# Fitting a nanobody to a helical surface

A helical surface that mixes acidic, basic and hydrophobic side chains poses a chemical problem: a binder must displace water while giving the polar groups it buries new partners. Here that surface belongs to a PD-(D/E)XK nuclease family transposase, possibly a single domain of it, and the binder is a nanobody.

Target sequence: MTTAELFVEATKKNYQFPFRGMINIIDLWELSVQNLDLVFKSLNADYKKSEEESLLSAQTKESEELSEKIEIVKYIVNEKLAEKKAKEDAKKNREMKQRLLEIKAKRQDAALEGLSDAELDKMIQAME

Starting nanobody: QVQLQESGGGLVQPGGSLRLSCAASGFTFRHHSMNWVRQAPGEGREWVSSITPGFAIPYYADSVKGRFTIARDNVKNTLYLLMDSLKSDDTAVYYCARDDSVVLRTIEGIDSWGQGTQVTVSS

Computed backbone of the complex, before any changes:
Amino acid sequence: MTTAELFVEATKKNYQFPFRGMINIIDLWELSVQNLDLVFKSLNADYKKSEEESLLSAQTKESEELSEKIEIVKYIVNEKLAEKKAKEDAKKNREMKQRLLEIKAKRQDAALEGLSDAELDKMIQAME
Amino acid sequence: QVQLQESGGGLVQPGGSLRLSCAASGFTFRHHSMNWVRQAPGEGREWVSSITPGFAIPYYADSVKGRFTIARDNVKNTLYLLMDSLKSDDTAVYYCARDDSVVLRTIEGIDSWGQGTQVTVSS
Repeated sequence: MTTAELFVEATKKNYQFPFRGMINIIDLWELSVQNLDLVFKSLNADYKKSEEESLLSAQTKESEELSEKIEIVKYIVNEKLAEKKAKEDAKKNREMKQRLLEIKAKRQDAALEGLSDAELDKMIQAME
Repeated sequence: QVQLQESGGGLVQPGGSLRLSCAASGFTFRHHSMNWVRQAPGEGREWVSSITPGFAIPYYADSVKGRFTIARDNVKNTLYLLMDSLKSDDTAVYYCARDDSVVLRTIEGIDSWGQGTQVTVSS
């Protein structure tokens, strides 16, 4: 079963997640990693309880749904962490590029500042 | 009692392949994320790969991506790692591990470890 099938199933069954009440799968994407961990801990506690209270088998559907919700939360957390890392790497690249461009601009200005007044006047007059 | 037993390690030449297996018992295997973690001589433990329960979504460390394949068989309660294009840097003890955390890609969430199986890549 693919990631897409997981999210289609969760949408079709209108899965609800505990966070200051009940929220839907779309709302999970708006939560911080810290808040998603709270959702995970709540679901995991319910999951462990469902496994402990069923000696006669009957709770497999409940424990299965909780396991699927936990998998969804884990997926979202790991996607958010991967996105954060990618943004940090891109920011570092942009900052280095900007610094290199500033160095080049400084060298160009220094070359111009090394000209005499007569040389500058010649350049200015040539632009007439 | 959670039990994880690895097998399939051995000596292989660079460029070779191995398949590791991990037999799991004492818990509902199909409901847990499972991991492979390795430890090279004189080094700390390094997360290698994870696989999620029912949907079997795989995750890989950059160092093994494209060369290793993680798989699970929820009927046989067995975790696998198919290792291709092996390098000397892959020499390590490989551990099967169960996760009890929301964050994958780390060893901090691992609550159960196997005994390990040695993989040695040398010419």

All structures are computer models, and all effects on binding are predicted from them rather than measured. Numbering runs sequentially along each chain, not by an antibody scheme. Each candidate carries one replacement in a nanobody binding loop (CDR1, CDR2 or CDR3) and is compared with the incumbent, the best design so far.

## 1. Leu104Ser

Leu104 lies in CDR3. The starting nanobody has no reliably modelled placement, so its contacts are unknown. Is Leu104Ser beneficial, detrimental or neutral?

Prediction: Detrimental. This candidate cannot be placed reliably either, so contacts offer no explanation. The starting design remains the incumbent.

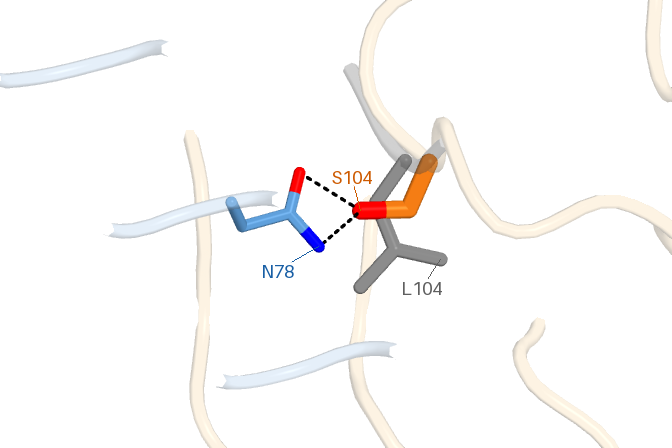
Leu104Ser near target Asn78, with the old side chain gray, the new one orange and the target's residues blue. The close-ups each come from a single predicted structure, whose polar contacts are dashed; some don't hold up in repeat predictions, and the text doesn't count them.

## 2. Leu104Phe

The same leucine, still without known partners, becomes aromatic. How would you characterise the effect of Leu104Phe on binding?

Prediction: Neutral, with computed binding about the same. The placement remains uncertain, and leucine stays.

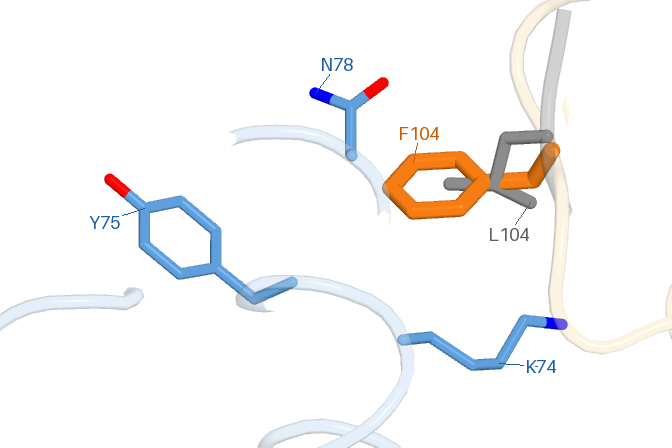
Leu104Phe with target Lys74, Tyr75 and Asn78.

## 3. Phe55Ile

Phe55, in CDR2, likewise has no assignable contacts. Is binding diminished in the Phe55Ile candidate?

Prediction: No; modelled binding is greatly enhanced. A credible complex emerges, with Ile55 resting against target Glu68 and Glu71. A compact, branched side chain may fit against the glutamates' carbon stems better than a ring does. This candidate becomes the incumbent.

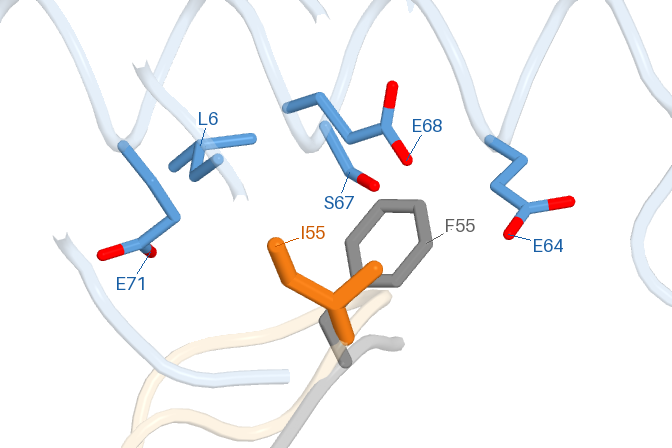
Phe55Ile with target Leu6, Glu64, Ser67, Glu68 and Glu71, the old binder overlaid on the new pose.

## 4. Val103Ile

Val103 in CDR3 lies against target Leu81. Which label suits Val103Ile: beneficial, detrimental or neutral?

Prediction: Neutral. Isoleucine meets the same leucine, and its extra carbon apparently adds little to an existing hydrophobic contact. Valine stays.

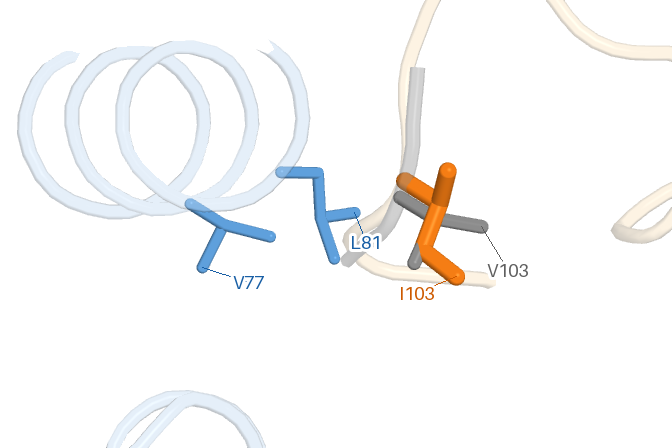
Val103Ile with target Val77 and Leu81.

## 5. Ser33Asp

Ser33 in CDR1 hydrogen-bonds to target Lys74. What effect does Ser33Asp have on binding?

Prediction: Strongly unfavourable. Expected binding suffers, and the nanobody loses its reliable placement. Although aspartate could in principle pair with lysine, the position may lack the room or the water that a carboxylate needs. Serine stays.

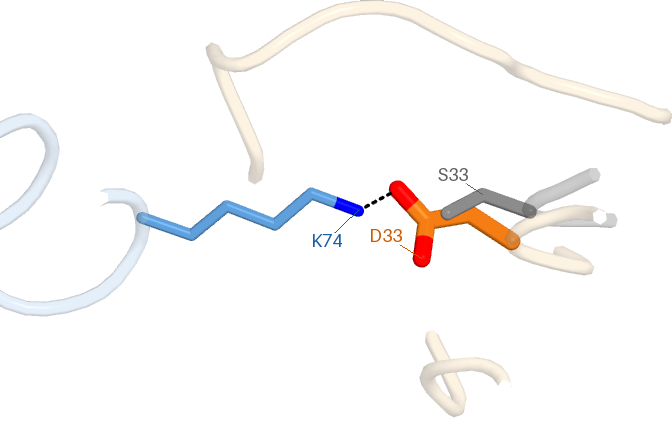
Ser33Asp with target Lys74.

## 6. Gly54Thr

Gly54 in CDR2 makes a backbone hydrogen bond with target Tyr47. Does Gly54Thr diminish binding?

Prediction: No; computed binding is enhanced. Thr54 touches target Met1 and makes both side-chain and backbone hydrogen bonds with target Glu71.

The nanobody also shifts. Its Arg30 trades a salt bridge with target Glu51 for one with Glu64, and its Thr28 hydrogen-bonds to Glu51. Its His31 leaves target Lys48 and Glu51 to bond with Tyr47. The gain may reflect both the threonine's own bonds and this rearrangement. Thr54 is carried forward.

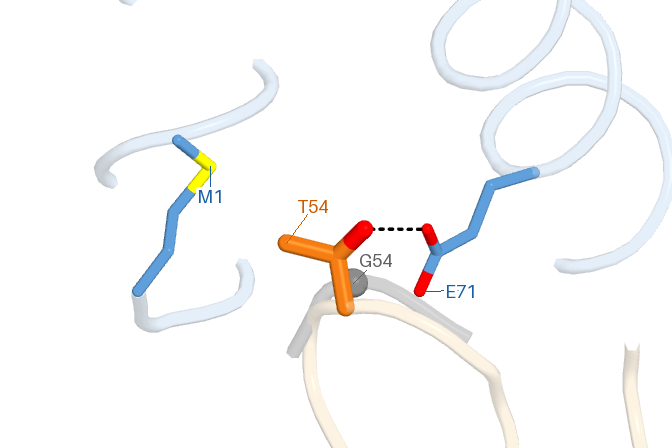
Gly54Thr with target Met1 and Glu71, the old binder overlaid on the new pose.

## 7. His32Tyr

His32 in CDR1 only grazes target Tyr47. Would you call His32Tyr beneficial, detrimental or neutral?

Prediction: Beneficial. Tyr32 hydrogen-bonds to target Lys48, plausibly because its hydroxyl reaches farther than histidine can.

Its neighbours adjust and may contribute. Binder Arg30 returns from target Glu64 to Glu51, while binder Thr28 loses its bond there. Binder His31 gives up its bond to target Tyr47, settles against Lys48 and bonds to Glu51. Tyr32 joins the incumbent.

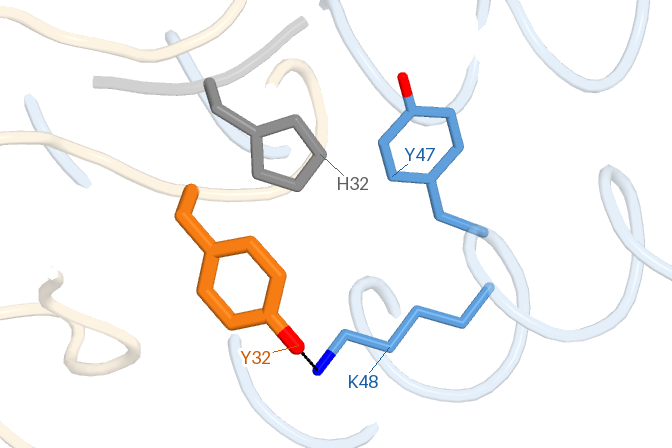
His32Tyr with target Tyr47 and Lys48.

## 8. Arg30Gln

Arg30 in CDR1 forms a salt bridge with target Glu51. How would you characterise the effect of Arg30Gln?

Prediction: Unfavourable, with a large loss of modelled binding. Gln30 makes a backbone hydrogen bond with target Tyr47, but the salt bridge is gone. Binder His31, Tyr32 and Thr52 also lose hydrogen bonds, and new CDR2 contacts do not compensate. The charge pair probably anchors a wider polar network. Arginine stays.

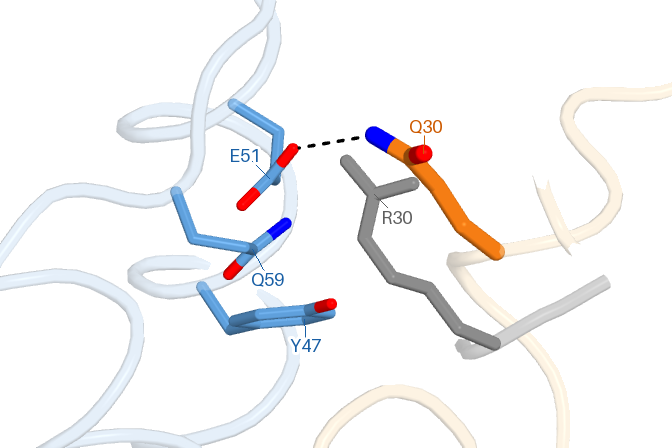
Arg30Gln with target Tyr47, Glu51 and Gln59.

## 9. Ile57Gln

Ile57 in CDR2 just brushes target Thr3, Glu71 and Tyr75. Is binding diminished in the Ile57Gln candidate?

Prediction: No, it is expected to be about the same. Gln57 hydrogen-bonds to target Thr3, which binder Ile55 now also touches. A peripheral bond may merely replace one with water. The incumbent is unchanged.

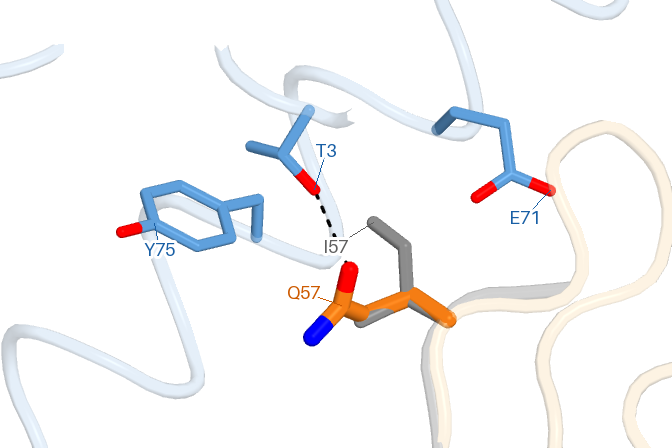
Ile57Gln with target Thr3, Glu71 and Tyr75.

## 10. Leu104Tyr

In the incumbent, Leu104 rests against target Asn78 and shares a backbone hydrogen bond with it. Is Leu104Tyr beneficial, detrimental or neutral?

Prediction: Severely detrimental, leaving no dependable model of the complex. Tyrosine's ring or hydroxyl may be hard to accommodate. Phenylalanine is neutral in candidate 2, but that design has no settled interface to lose, so the two causes cannot be separated. Leucine stays.

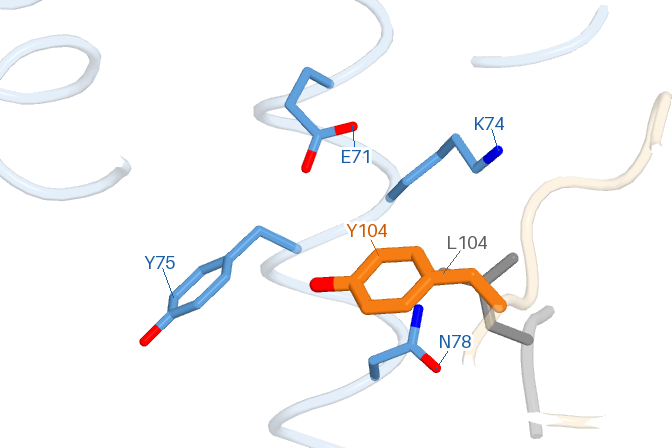
Leu104Tyr with target Glu71, Lys74, Tyr75 and Asn78.

## 11. Leu104Glu

The same leucine beside target Asn78 now becomes acidic. What effect does Leu104Glu have on binding?

Prediction: Unfavourable, as computed binding suffers. Glu104 gains a salt bridge with target Lys74 but loses the Asn78 contacts. Among other adjustments, binder Val102 parts from target Val73. The ion pair apparently does not repay the lost packing and backbone bond, and leucine is retained.

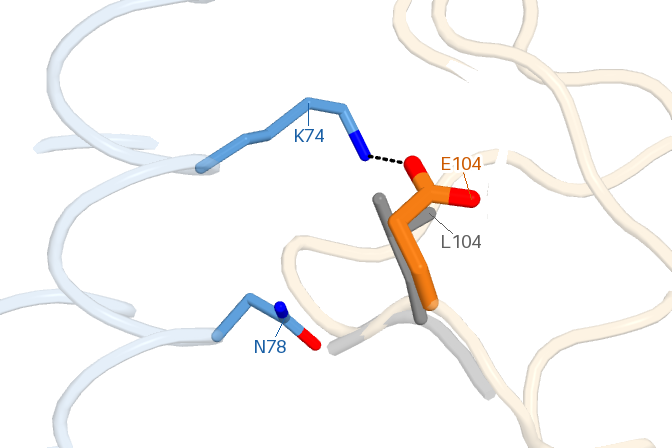
Leu104Glu with target Lys74 and Asn78.

## 12. Thr52Lys

Thr52 in CDR2 hydrogen-bonds to target Glu71. Does Thr52Lys diminish binding?

Prediction: Yes, expected binding is greatly diminished, and the placement becomes uncertain. Lysine complements glutamate in charge, but may be too long here or be repelled by target Lys74. Threonine stays.

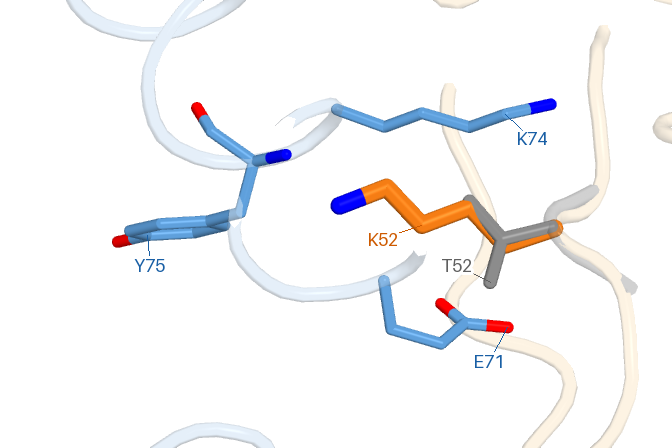
Thr52Lys with target Glu71, Lys74 and Tyr75, the candidate overlaid on the earlier design's pose.

## 13. Thr54Ser

In the incumbent, Thr54 nestles against target Ser67 and Glu71, with a backbone hydrogen bond to the latter. Which label suits Thr54Ser: beneficial, detrimental or neutral?

Prediction: Detrimental, by a wide margin. Ser54 only skims target Tyr47 and Ser67. Binder Ile55 loses its contact with target Met1 and its backbone bond to Glu71, and binder His31 loses its bond to target Glu51. Since serine keeps the hydroxyl, threonine's methyl group probably supplies packing and steadies the loop. Thr54 stays.

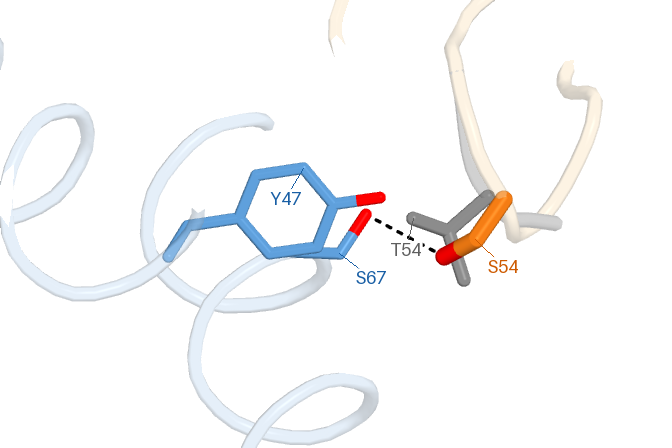
Thr54Ser with target Tyr47 and Ser67, the old binder overlaid on the new pose.

## 14. Thr54Lys

The same threonine, against target Ser67 and Glu71, gives way to a long, basic residue. How would you characterise the effect of Thr54Lys?

Prediction: Unfavourable, with modelled binding falling sharply. Lys54 keeps the backbone bond to target Glu71, lies along Glu64 and Glu68, and forms a salt bridge with Glu64. However, threonine's packing is gone, and binder Tyr32 loses its bond to target Lys48. A compact fit may matter more than added charge, though the contacts do not fully explain so large a drop. The incumbent stands.

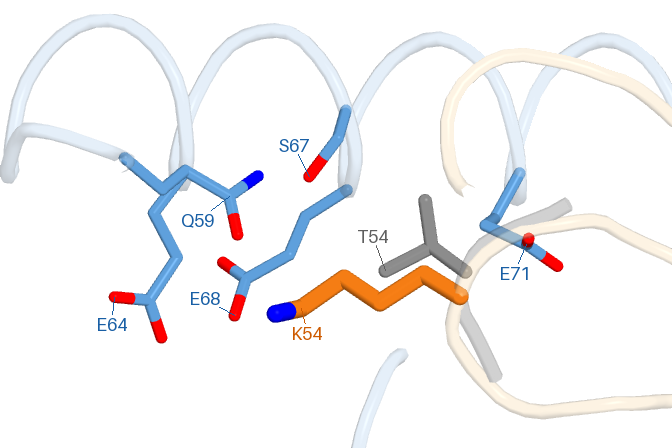
Thr54Lys with target Gln59, Glu64, Ser67, Glu68 and Glu71.

## 15. Ser33Phe

Binder Ser33 still hydrogen-bonds to target Lys74. Is binding diminished in the Ser33Phe candidate?

Prediction: Yes, computed binding is greatly diminished, and no trustworthy placement remains. Phenylalanine removes the hydroxyl and adds bulk. Together with the aspartate result, this suggests a tight space suited to a small, neutral, polar residue. Serine stays.

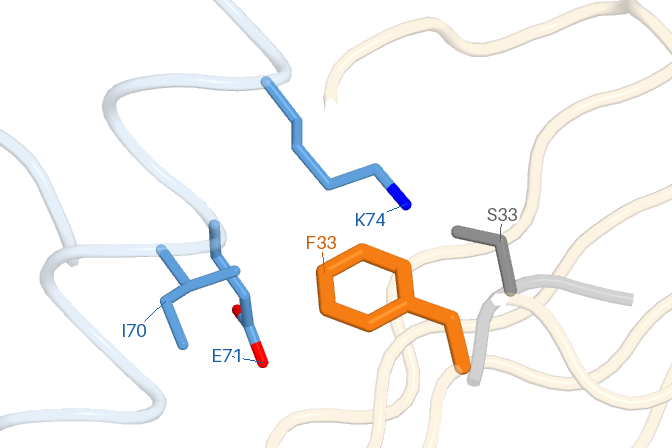
Ser33Phe with target Ile70, Glu71 and Lys74.

## What this target wants

The best design carries Phe55Ile, Gly54Thr and His32Tyr. It has a confidently modelled interface and is predicted to bind far better than the start.

Final nanobody: QVQLQESGGGLVQPGGSLRLSCAASGFTFRHYSMNWVRQAPGEGREWVSSITPTIAIPYYADSVKGRFTIARDNVKNTLYLLMDSLKSDDTAVYYCARDDSVVLRTIEGIDSWGQGTQVTVSS

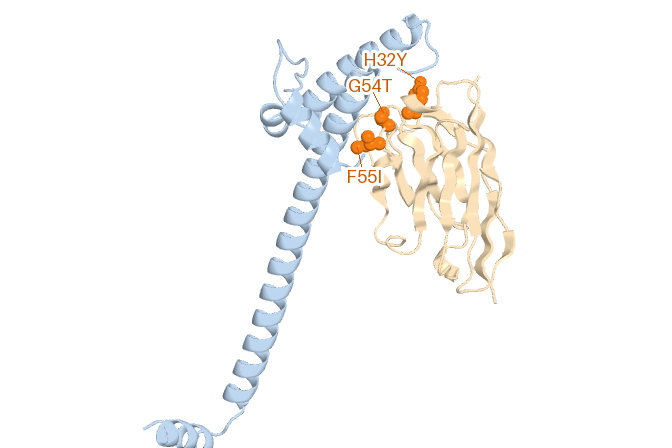
The final complex, with the target pale blue, the binder pale orange and the side chains that differ from the start as orange spheres.

In CDR1, the predictions favour a polar network: positive Arg30 and polar His31 at target Glu51, the long reach of Tyr32 to target Lys48, and small Ser33 at target Lys74. In CDR2, they favour compact, branched side chains. Thr52, Thr54 and Ile55 gather around target Glu71, with Ile55 also meeting target Met1 and Leu6.

In CDR3, they favour aliphatic packing: valine or isoleucine at 103 against target Leu81, and leucine at 104 against target Asn78. Binder Val102 contacts target Asp37, Phe40, Val73, Lys74 and Val77, binder Asp100 pairs with target Asn44 and Lys48, and CDR2's Tyr59 lies against target Asn78. These three, like His31, are untested by replacement.

The predictions disfavour removing the charge at binder position 30, putting an acid or a bulky ring at 33, lysine at 52 or 54, serine at 54, and serine, glutamate or tyrosine at 104. On this surface, they favour preserving a close fit over adding a charge simply because an opposite one lies nearby.